Scientist: The target is an Frd2 domain-containing protein, with this sequence: METGKTYVLDPAAKKRFIADCPDDNSRMVKLMEQHGSSFKVLDMCYIDGDYFVEKVEMKDGTILDSMDDADEYFELAEGEFRHFLEVDEDAPVVDTQTIHVQVNHKNAAEVIALIKATFGI

The starting nanobody, numbered sequentially along its chain, is: QVQLQESGGGLVQPGGSLRLSCAASGRTFSSHAMGWFRQAPGKGREFVASISWNGGSTDYTDSVKGRFTISRDNAKNTMYLQMNNLKPEDTATYYCARAQRRLQTLTLRTAAHWGQGTQVTVSS

Folding the sequences together gives this model.
Amino acid sequence: METGKTYVLDPAAKKRFIADCPDDNSRMVKLMEQHGSSFKVLDMCYIDGDYFVEKVEMKDGTILDSMDDADEYFELAEGEFRHFLEVDEDAPVVDTQTIHVQVNHKNAAEVIALIKATFGI
Amino acid sequence: QVQLQESGGGLVQPGGSLRLSCAASGRTFSSHAMGWFRQAPGKGREFVASISWNGGSTDYTDSVKGRFTISRDNAKNTMYLQMNNLKPEDTATYYCARAQRRLQTLTLRTAAHWGQGTQVTVSS
Repeated sequence: METGKTYVLDPAAKKRFIADCPDDNSRMVKLMEQHGSSFKVLDMCYIDGDYFVEKVEMKDGTILDSMDDADEYFELAEGEFRHFLEVDEDAPVVDTQTIHVQVNHKNAAEVIALIKATFGI
Repeated sequence: QVQLQESGGGLVQPGGSLRLSCAASGRTFSSHAMGWFRQAPGKGREFVASISWNGGSTDYTDSVKGRFTISRDNAKNTMYLQMNNLKPEDTATYYCARAQRRLQTLTLRTAAHWGQGTQVTVSS
């Protein structure tokens, strides 16, 4: 993950992401889905050999961070980054809003749900 | 804000046992590593034991291996240190600590939240 780039939880990885830390990651999945699913990374830090995403802007403009909020606490550890897909909003297309995700048999139904959420269909 | 409170310290004879508890308030600590440090009078704070967020990995300083057991109960937001076969050199103030970041290994460098400490005294 990189500051300034946009990501979304891979729909096929949702159960594995939750399994990494069930209570906290279930909460963060609901939080992401509540605010448009995709997010732009605003801040990262590097501490003792690991990267952390500590601040994001959700698609609906909501800021989530790792500060002292109990309900909106949001943080991704480097070991969790593998579950996320980069959304390339700058890819050349005929449309003004685009997402680019890899689709396979494992995530097709979930990607359809993502498309509907992203475009308000 | 996370707050940590130790309990279970006291005076015990050599060879005796104590069980320390660390209760966490505020946010769920089930995503963070926890651990115990100790400080004897006139000395620096030293690592004793650590436990990963899910309890799957533990580490101990060499002088307590086989005598101390760290555990956690995430449903109760509580960490424990079972101390068996206590020796006079185990006499110290024991502090619980939590790692700064989710899923991070606890070391002296990564500890960001501390309890106030509980005294353990091993003496005849």

Colleague: Every structure and binding outcome here is a computational prediction rather than a measurement.

Scientist: The first trial changes the binder's CDR3 loop: Arg101 to Leu, Arg102 to Lys and Leu103 to Phe. What happens?

Colleague: The variant ranks far lower, and no reliable bound arrangement emerges. In the parent, Arg101 forms salt bridges with target Glu54 and Glu75, Arg102 does so with Asp24 and Glu80, and Leu103 rests against Cys21, Ala77 and Glu80. Leucine removes a charge, lysine offers less hydrogen bonding than arginine, and phenylalanine needs more room. Any of these could contribute.

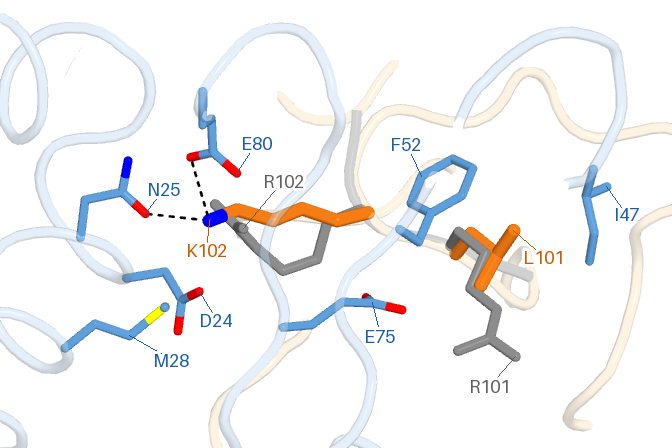
Arg102 to Lys and Arg101 to Leu near target Asp24, Glu75 and Glu80, with old side chains gray, new ones orange and target residues blue. Each close-up shows one of several predicted models, with close polar atoms joined by dashes; the description keeps to bonds found in a majority of the models.

Scientist: What about Arg101 to His, Arg102 to Asn and Gln104 to Val?

Colleague: The calculation strongly disfavors them and cannot place the binder with confidence. Short, neutral asparagine is unlikely to span target Asp24 and Glu80 as arginine does. Histidine and valine also alter side chains that touch target Phe52, so the cause is not isolated.

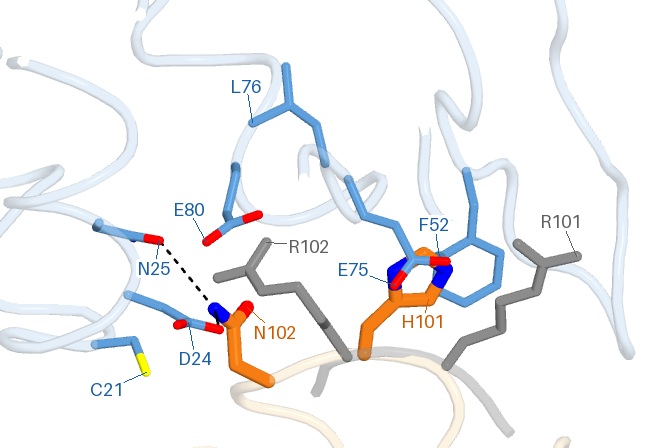
Arg102 to Asn and Arg101 to His, with target Asp24, Phe52 and Glu80.

Scientist: And Arg27 to Ser in CDR1, with Thr107 to Ser in CDR3?

Colleague: This is expected to be a weaker binder. Binder Arg27 lies against target Asp69 and Ala70, whereas serine only grazes Ala70. Position 107 loses a marginal contact with target Asp48. Shortening the arginine seems the likelier cost.

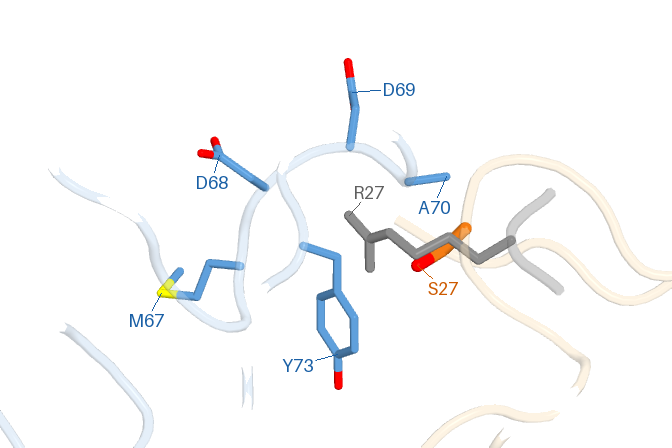
Binder Arg27 to Ser beside target Asp69 and Ala70.

Scientist: How do Arg101 to His, Gln104 to Met and Thr105 to Pro fare?

Colleague: They are expected to enhance affinity, and this design becomes the parent. His101 gives up arginine's salt bridges but stays against target Phe52 and Glu54 and hydrogen-bonds to Glu75. Met104 meets Phe52 as glutamine does, with a less polar side chain that may suit the ring better. Position 105 has no lasting target contact either way, though proline might stiffen CDR3. No single edit can take the credit.

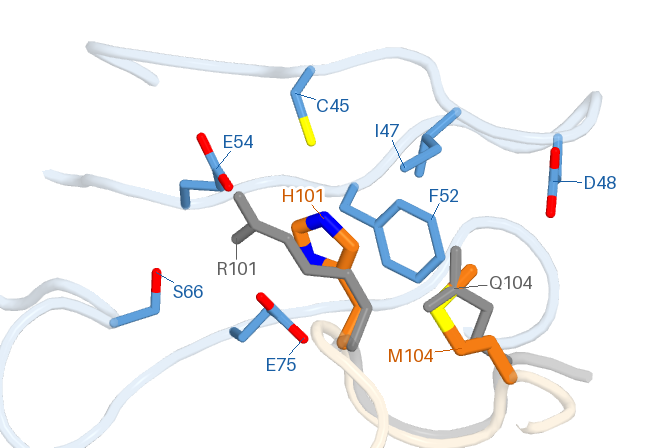
Arg101 to His and Gln104 to Met near target Phe52, Glu54 and Glu75.

Scientist: What follows from Arg27 to Ser, Ser31 to Arg and Arg102 to Asn?

Colleague: A much weaker binder is expected, and its placement is uncertain. The edits remove side chains that form salt bridges, from position 27 to target Asp71 and from 102 to Asp24 and Glu80. Ser31, which hydrogen-bonds to Asp24, goes too. A new arginine in CDR1 apparently cannot compensate.

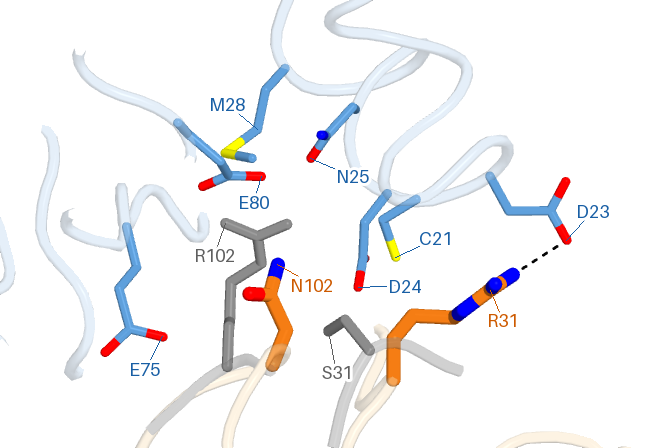
Arg102 to Asn and Ser31 to Arg, with target Asp24, Asn25 and Glu80.

Scientist: Suppose the edits are His101 to Arg and Leu108 to Glu.

Colleague: The ranking is essentially unchanged, so the parent stays. Arg101 recovers its salt bridges to target Glu54 and Glu75 and its hydrogen bond to Ser66, while neither residue at 108 steadily touches the target. Elsewhere, binder Gln100 and Met104 gain contact with target Ile47, and binder Val2 leaves Asp69. A positive charge at 101 seems optional, unless Glu108 masks a benefit.

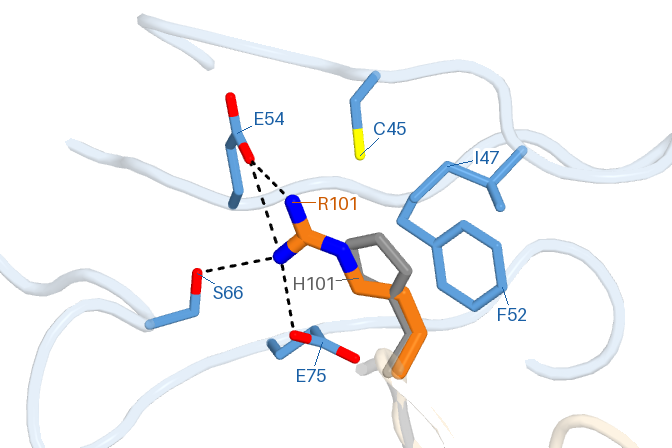
His101 to Arg among target Glu54, Ser66 and Glu75.

Scientist: What do Trp53 to Phe in CDR2 and Gln100 to Glu in CDR3 do?

Colleague: The calculation favors the pair, and both carry forward. Tryptophan covers target Asp20, Cys21 and Pro22, while the smaller phenylalanine meets only Cys21. Position 100 just brushes target Ile47 before and after. Binder Arg27 gains a backbone-to-backbone hydrogen bond with target Asp69, and His101 reaches Ile47, so the benefit may lie in how the neighbouring loops settle.

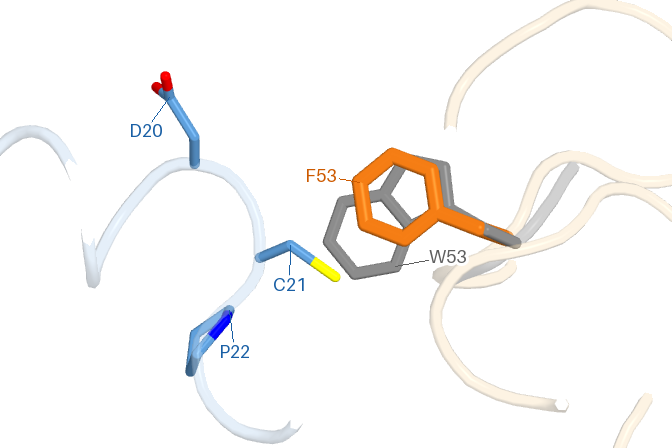
Trp53 to Phe beside target Asp20, Cys21 and Pro22.

Scientist: How about Gly26 to Arg with Arg102 to Tyr?

Colleague: That trial ranks far lower and yields no dependable model of the complex. Gly26 in CDR1 hardly reaches target Asp69, but Arg102 adds hydrogen bonds with target Asn25 and the Glu75 backbone to its salt bridges. A neutral aromatic ring probably cannot reproduce that network.

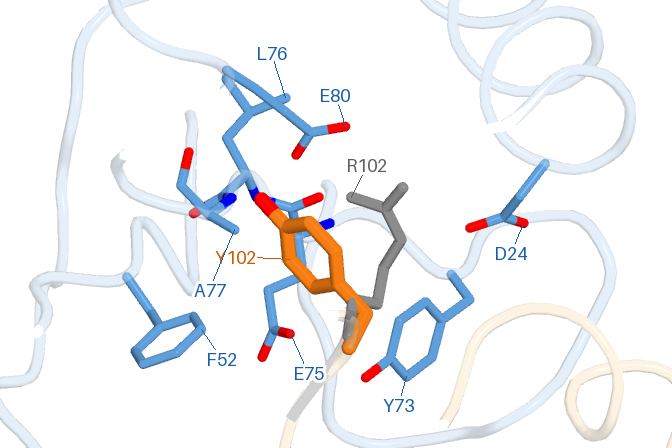
Arg102 to Tyr, laid onto the parent's pose, near target Asp24, Glu75 and Glu80.

Scientist: And Ser31 to Asn, Phe53 to Tyr and Met104 to Lys?

Colleague: They are expected to reduce affinity sharply, and the new contacts are too uncertain to describe. In the parent, these positions meet target Asp24, Cys21 and Phe52, respectively. Asparagine adds bulk, tyrosine adds a hydroxyl to a nonpolar contact, and lysine puts a charge in place of a hydrophobic side chain. Each is a plausible liability.

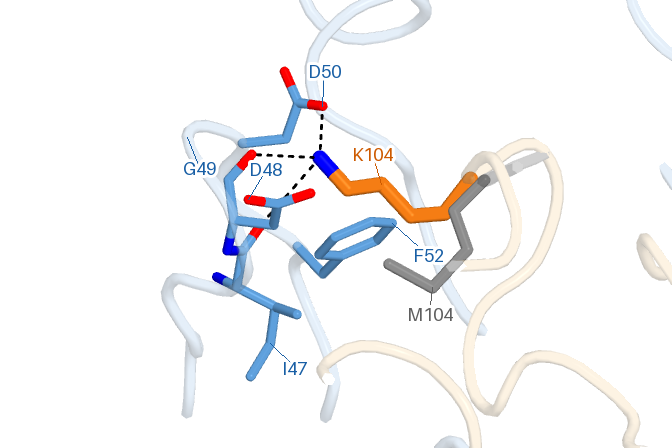
Met104 to Lys near target Ile47, Asp48 and Phe52.

Scientist: What comes of His32 to Phe in CDR1 and Arg98 to Tyr in CDR3?

Colleague: The pair is heavily disfavored by the calculation. Phenylalanine keeps histidine's contact with target Tyr73, but Tyr98 offers nothing in place of arginine's salt bridge to target Asp69. Binder Arg27 also loses its backbone hydrogen bonds to Asp69, suggesting that Arg98 helps hold this target loop against CDR1.

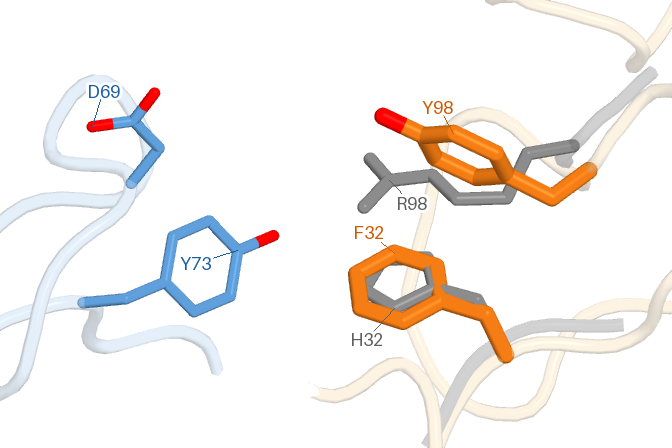
His32 to Phe and Arg98 to Tyr, with target Asp69 and Tyr73.

Scientist: Where does a trial of Arg27 to Tyr, Ser31 to Met and His101 to Val land?

Colleague: It ranks much lower, without a convincing bound position. The parent's side chains here form a salt bridge to target Asp71 and hydrogen bonds to Asp24 and Glu75, respectively. More hydrophobic replacements may leave those acids without partners, though a poor fit in shape could matter as well.

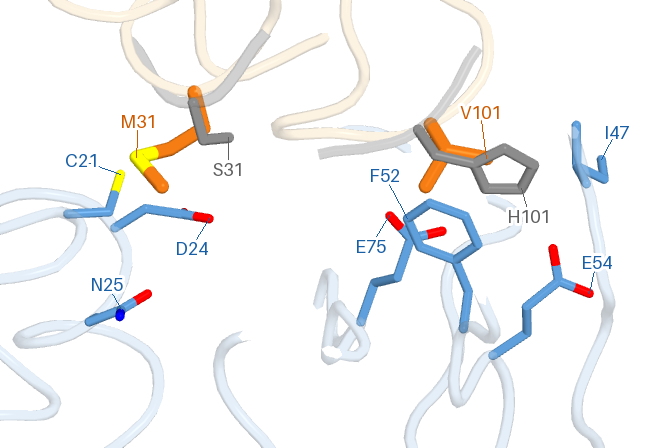
His101 to Val and Ser31 to Met, laid onto the parent's pose, near target Asp24, Phe52 and Glu75.

Scientist: What about Ser31 to Val with Arg102 to Tyr?

Colleague: This variant is expected to be a far weaker binder, and its orientation is unresolved. Both original residues engage target Asp24, so the edits take away its hydroxyl partner and its counter-charge together. Every replacement of Arg102 so far accompanies a large predicted loss, though always alongside other edits.

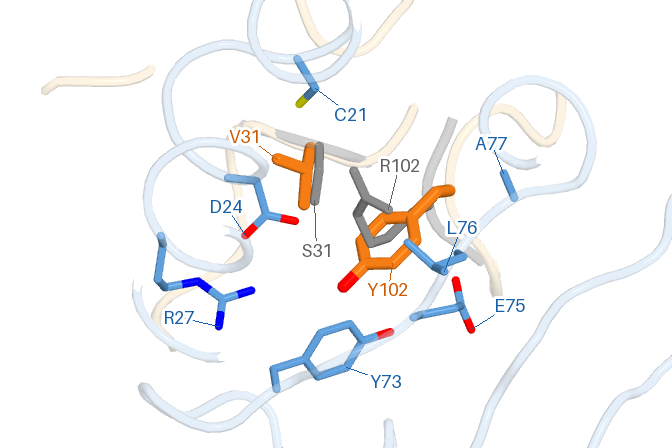
Arg102 to Tyr and Ser31 to Val, laid onto the parent's pose, near target Asp24, Tyr73 and Glu75.

Scientist: How do Ser31 to Ala and His101 to Tyr compare with the parent?

Colleague: The result is expected to be a stronger binder, and it becomes the parent. Tyr101 keeps histidine's contacts with target Ile47, Phe52 and Glu75, extends to Cys45, and hydrogen-bonds to Glu54 instead of Glu75. A ring tipped with a hydroxyl seems suited to this hydrophobic patch with its acidic rim. Ala31 still touches target Asp24, so serine's hydrogen bond appears dispensable here.

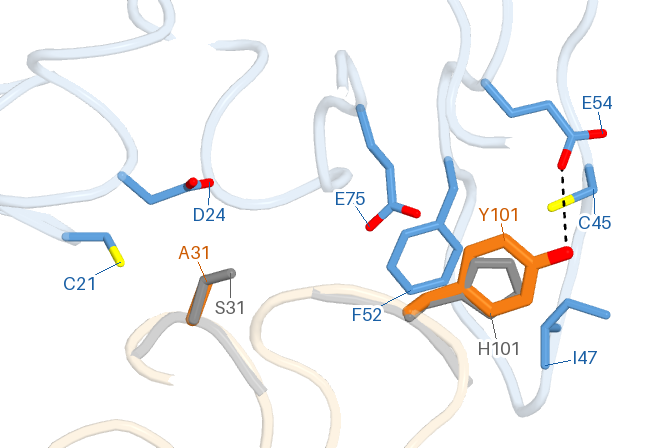
His101 to Tyr and Ser31 to Ala, with target Asp24, Cys45, Phe52 and Glu54.

Scientist: And Ser30 to Asp, Ala31 to Arg and Phe53 to Tyr?

Colleague: The calculation disfavors them by a wide margin. Ser30 hydrogen-bonds to target Asp23, whereas aspartate sets a like charge beside it. Arg31 gains a salt bridge with Asp24 but approaches the target's own Arg27. Tyr53 leaves target Cys21 and only skims Asp20. Repulsion and lost packing probably outweigh the new bridge.

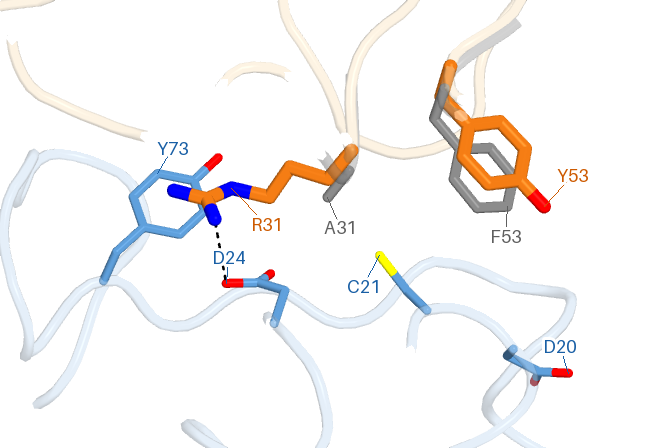
Ala31 to Arg and Phe53 to Tyr near target Asp20, Cys21 and Asp24.

Scientist: What is the effect of Gly26 to Arg with Arg98 to Ser?

Colleague: They are expected to reduce affinity greatly. Arg26, like glycine, scarcely touches target Asp69, while Ser98 loses the salt bridge to it. The backbone hydrogen bonds from binder Arg27 to Asp69 vanish too, as they do with Tyr98, which points toward the missing Arg98.

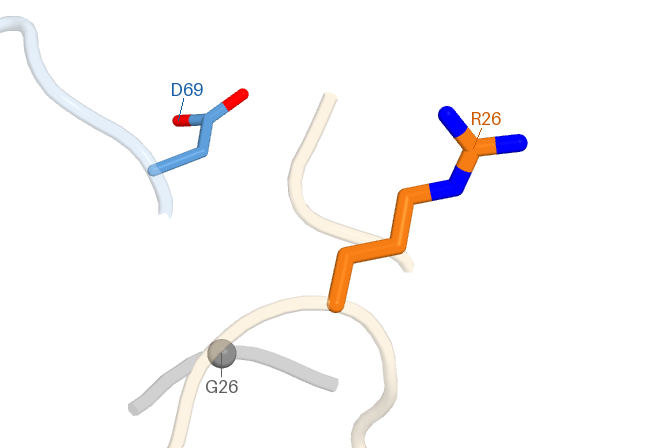
Gly26 to Arg beside target Asp69.

Scientist: What happens with Thr28 to Ser, Ser30 to Arg and Met104 to Val?

Colleague: That design ranks far lower. Thr28 in CDR1 nestles among target Asp24, Asp69 and Tyr73 and hydrogen-bonds to Asp69. Serine holds none of these steadily, perhaps because threonine's methyl group helps seat it. Arg30 trades a hydrogen bond for a salt bridge with target Asp23, but binder Arg98 loses its bridge to Asp69. The shorter Val104 keeps target Phe52 and lets go of Ile47.

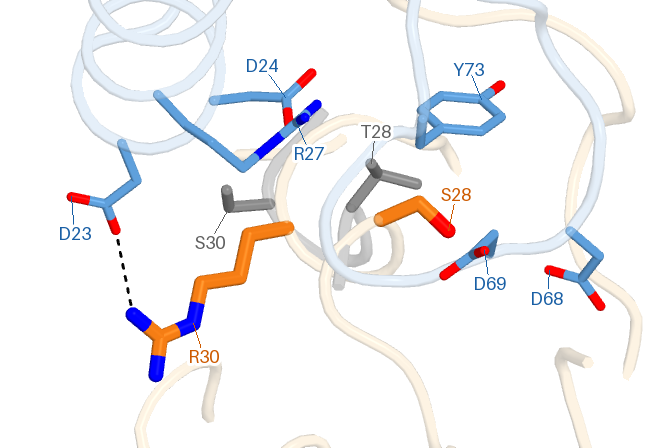
Thr28 to Ser and Ser30 to Arg, with target Asp23, Asp24, Asp69 and Tyr73.

Scientist: Which design comes out best overall?

Colleague: The one carrying Ser31 to Ala, Trp53 to Phe, Gln100 to Glu, Arg101 to Tyr, Gln104 to Met and Thr105 to Pro. It ranks far higher than the start, with a confidently predicted interface. Its sequence is: QVQLQESGGGLVQPGGSLRLSCAASGRTFSAHAMGWFRQAPGKGREFVASISFNGGSTDYTDSVKGRFTISRDNAKNTMYLQMNNLKPEDTATYYCARAEYRLMPLTLRTAAHWGQGTQVTVSS

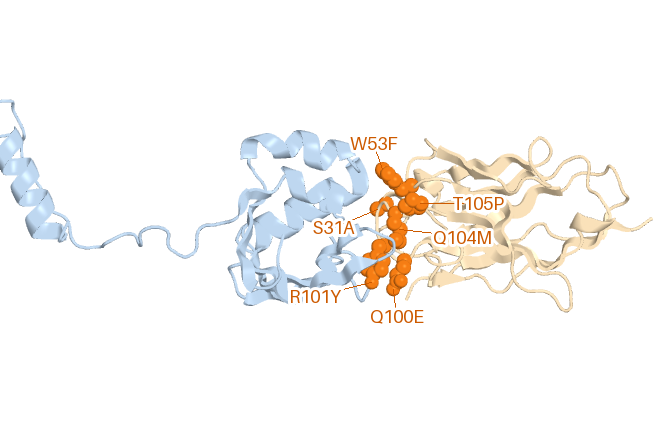
The final complex, with the target pale blue, the binder pale orange and side chains that differ from the start as orange spheres.

Scientist: So what does this target want from a binder?

Colleague: The predictions favor precisely placed arginines against its acidic surface: Arg102 between target Asp24 and Glu80, Arg98 at Asp69, and binder Arg27 by Asp23 and Asp71. They also favor Thr28 against target Asp69, and small, neutral residues at binder positions 30 and 31.

For the target strands around Ile47 and Phe52, they favor tyrosine at binder position 101 and a long hydrophobic side chain such as methionine at 104. Binder Phe53 and Leu103 provide nonpolar cover for target Cys21.

They disfavor designs that replace those arginines, put a charge at 30 or 104, enlarge 31 beyond serine, or use tyrosine at 53. Because the edits come in groups, these individual preferences remain inferences. Even on this acidic target, a new salt bridge is not predicted to help when it comes at the expense of established contacts.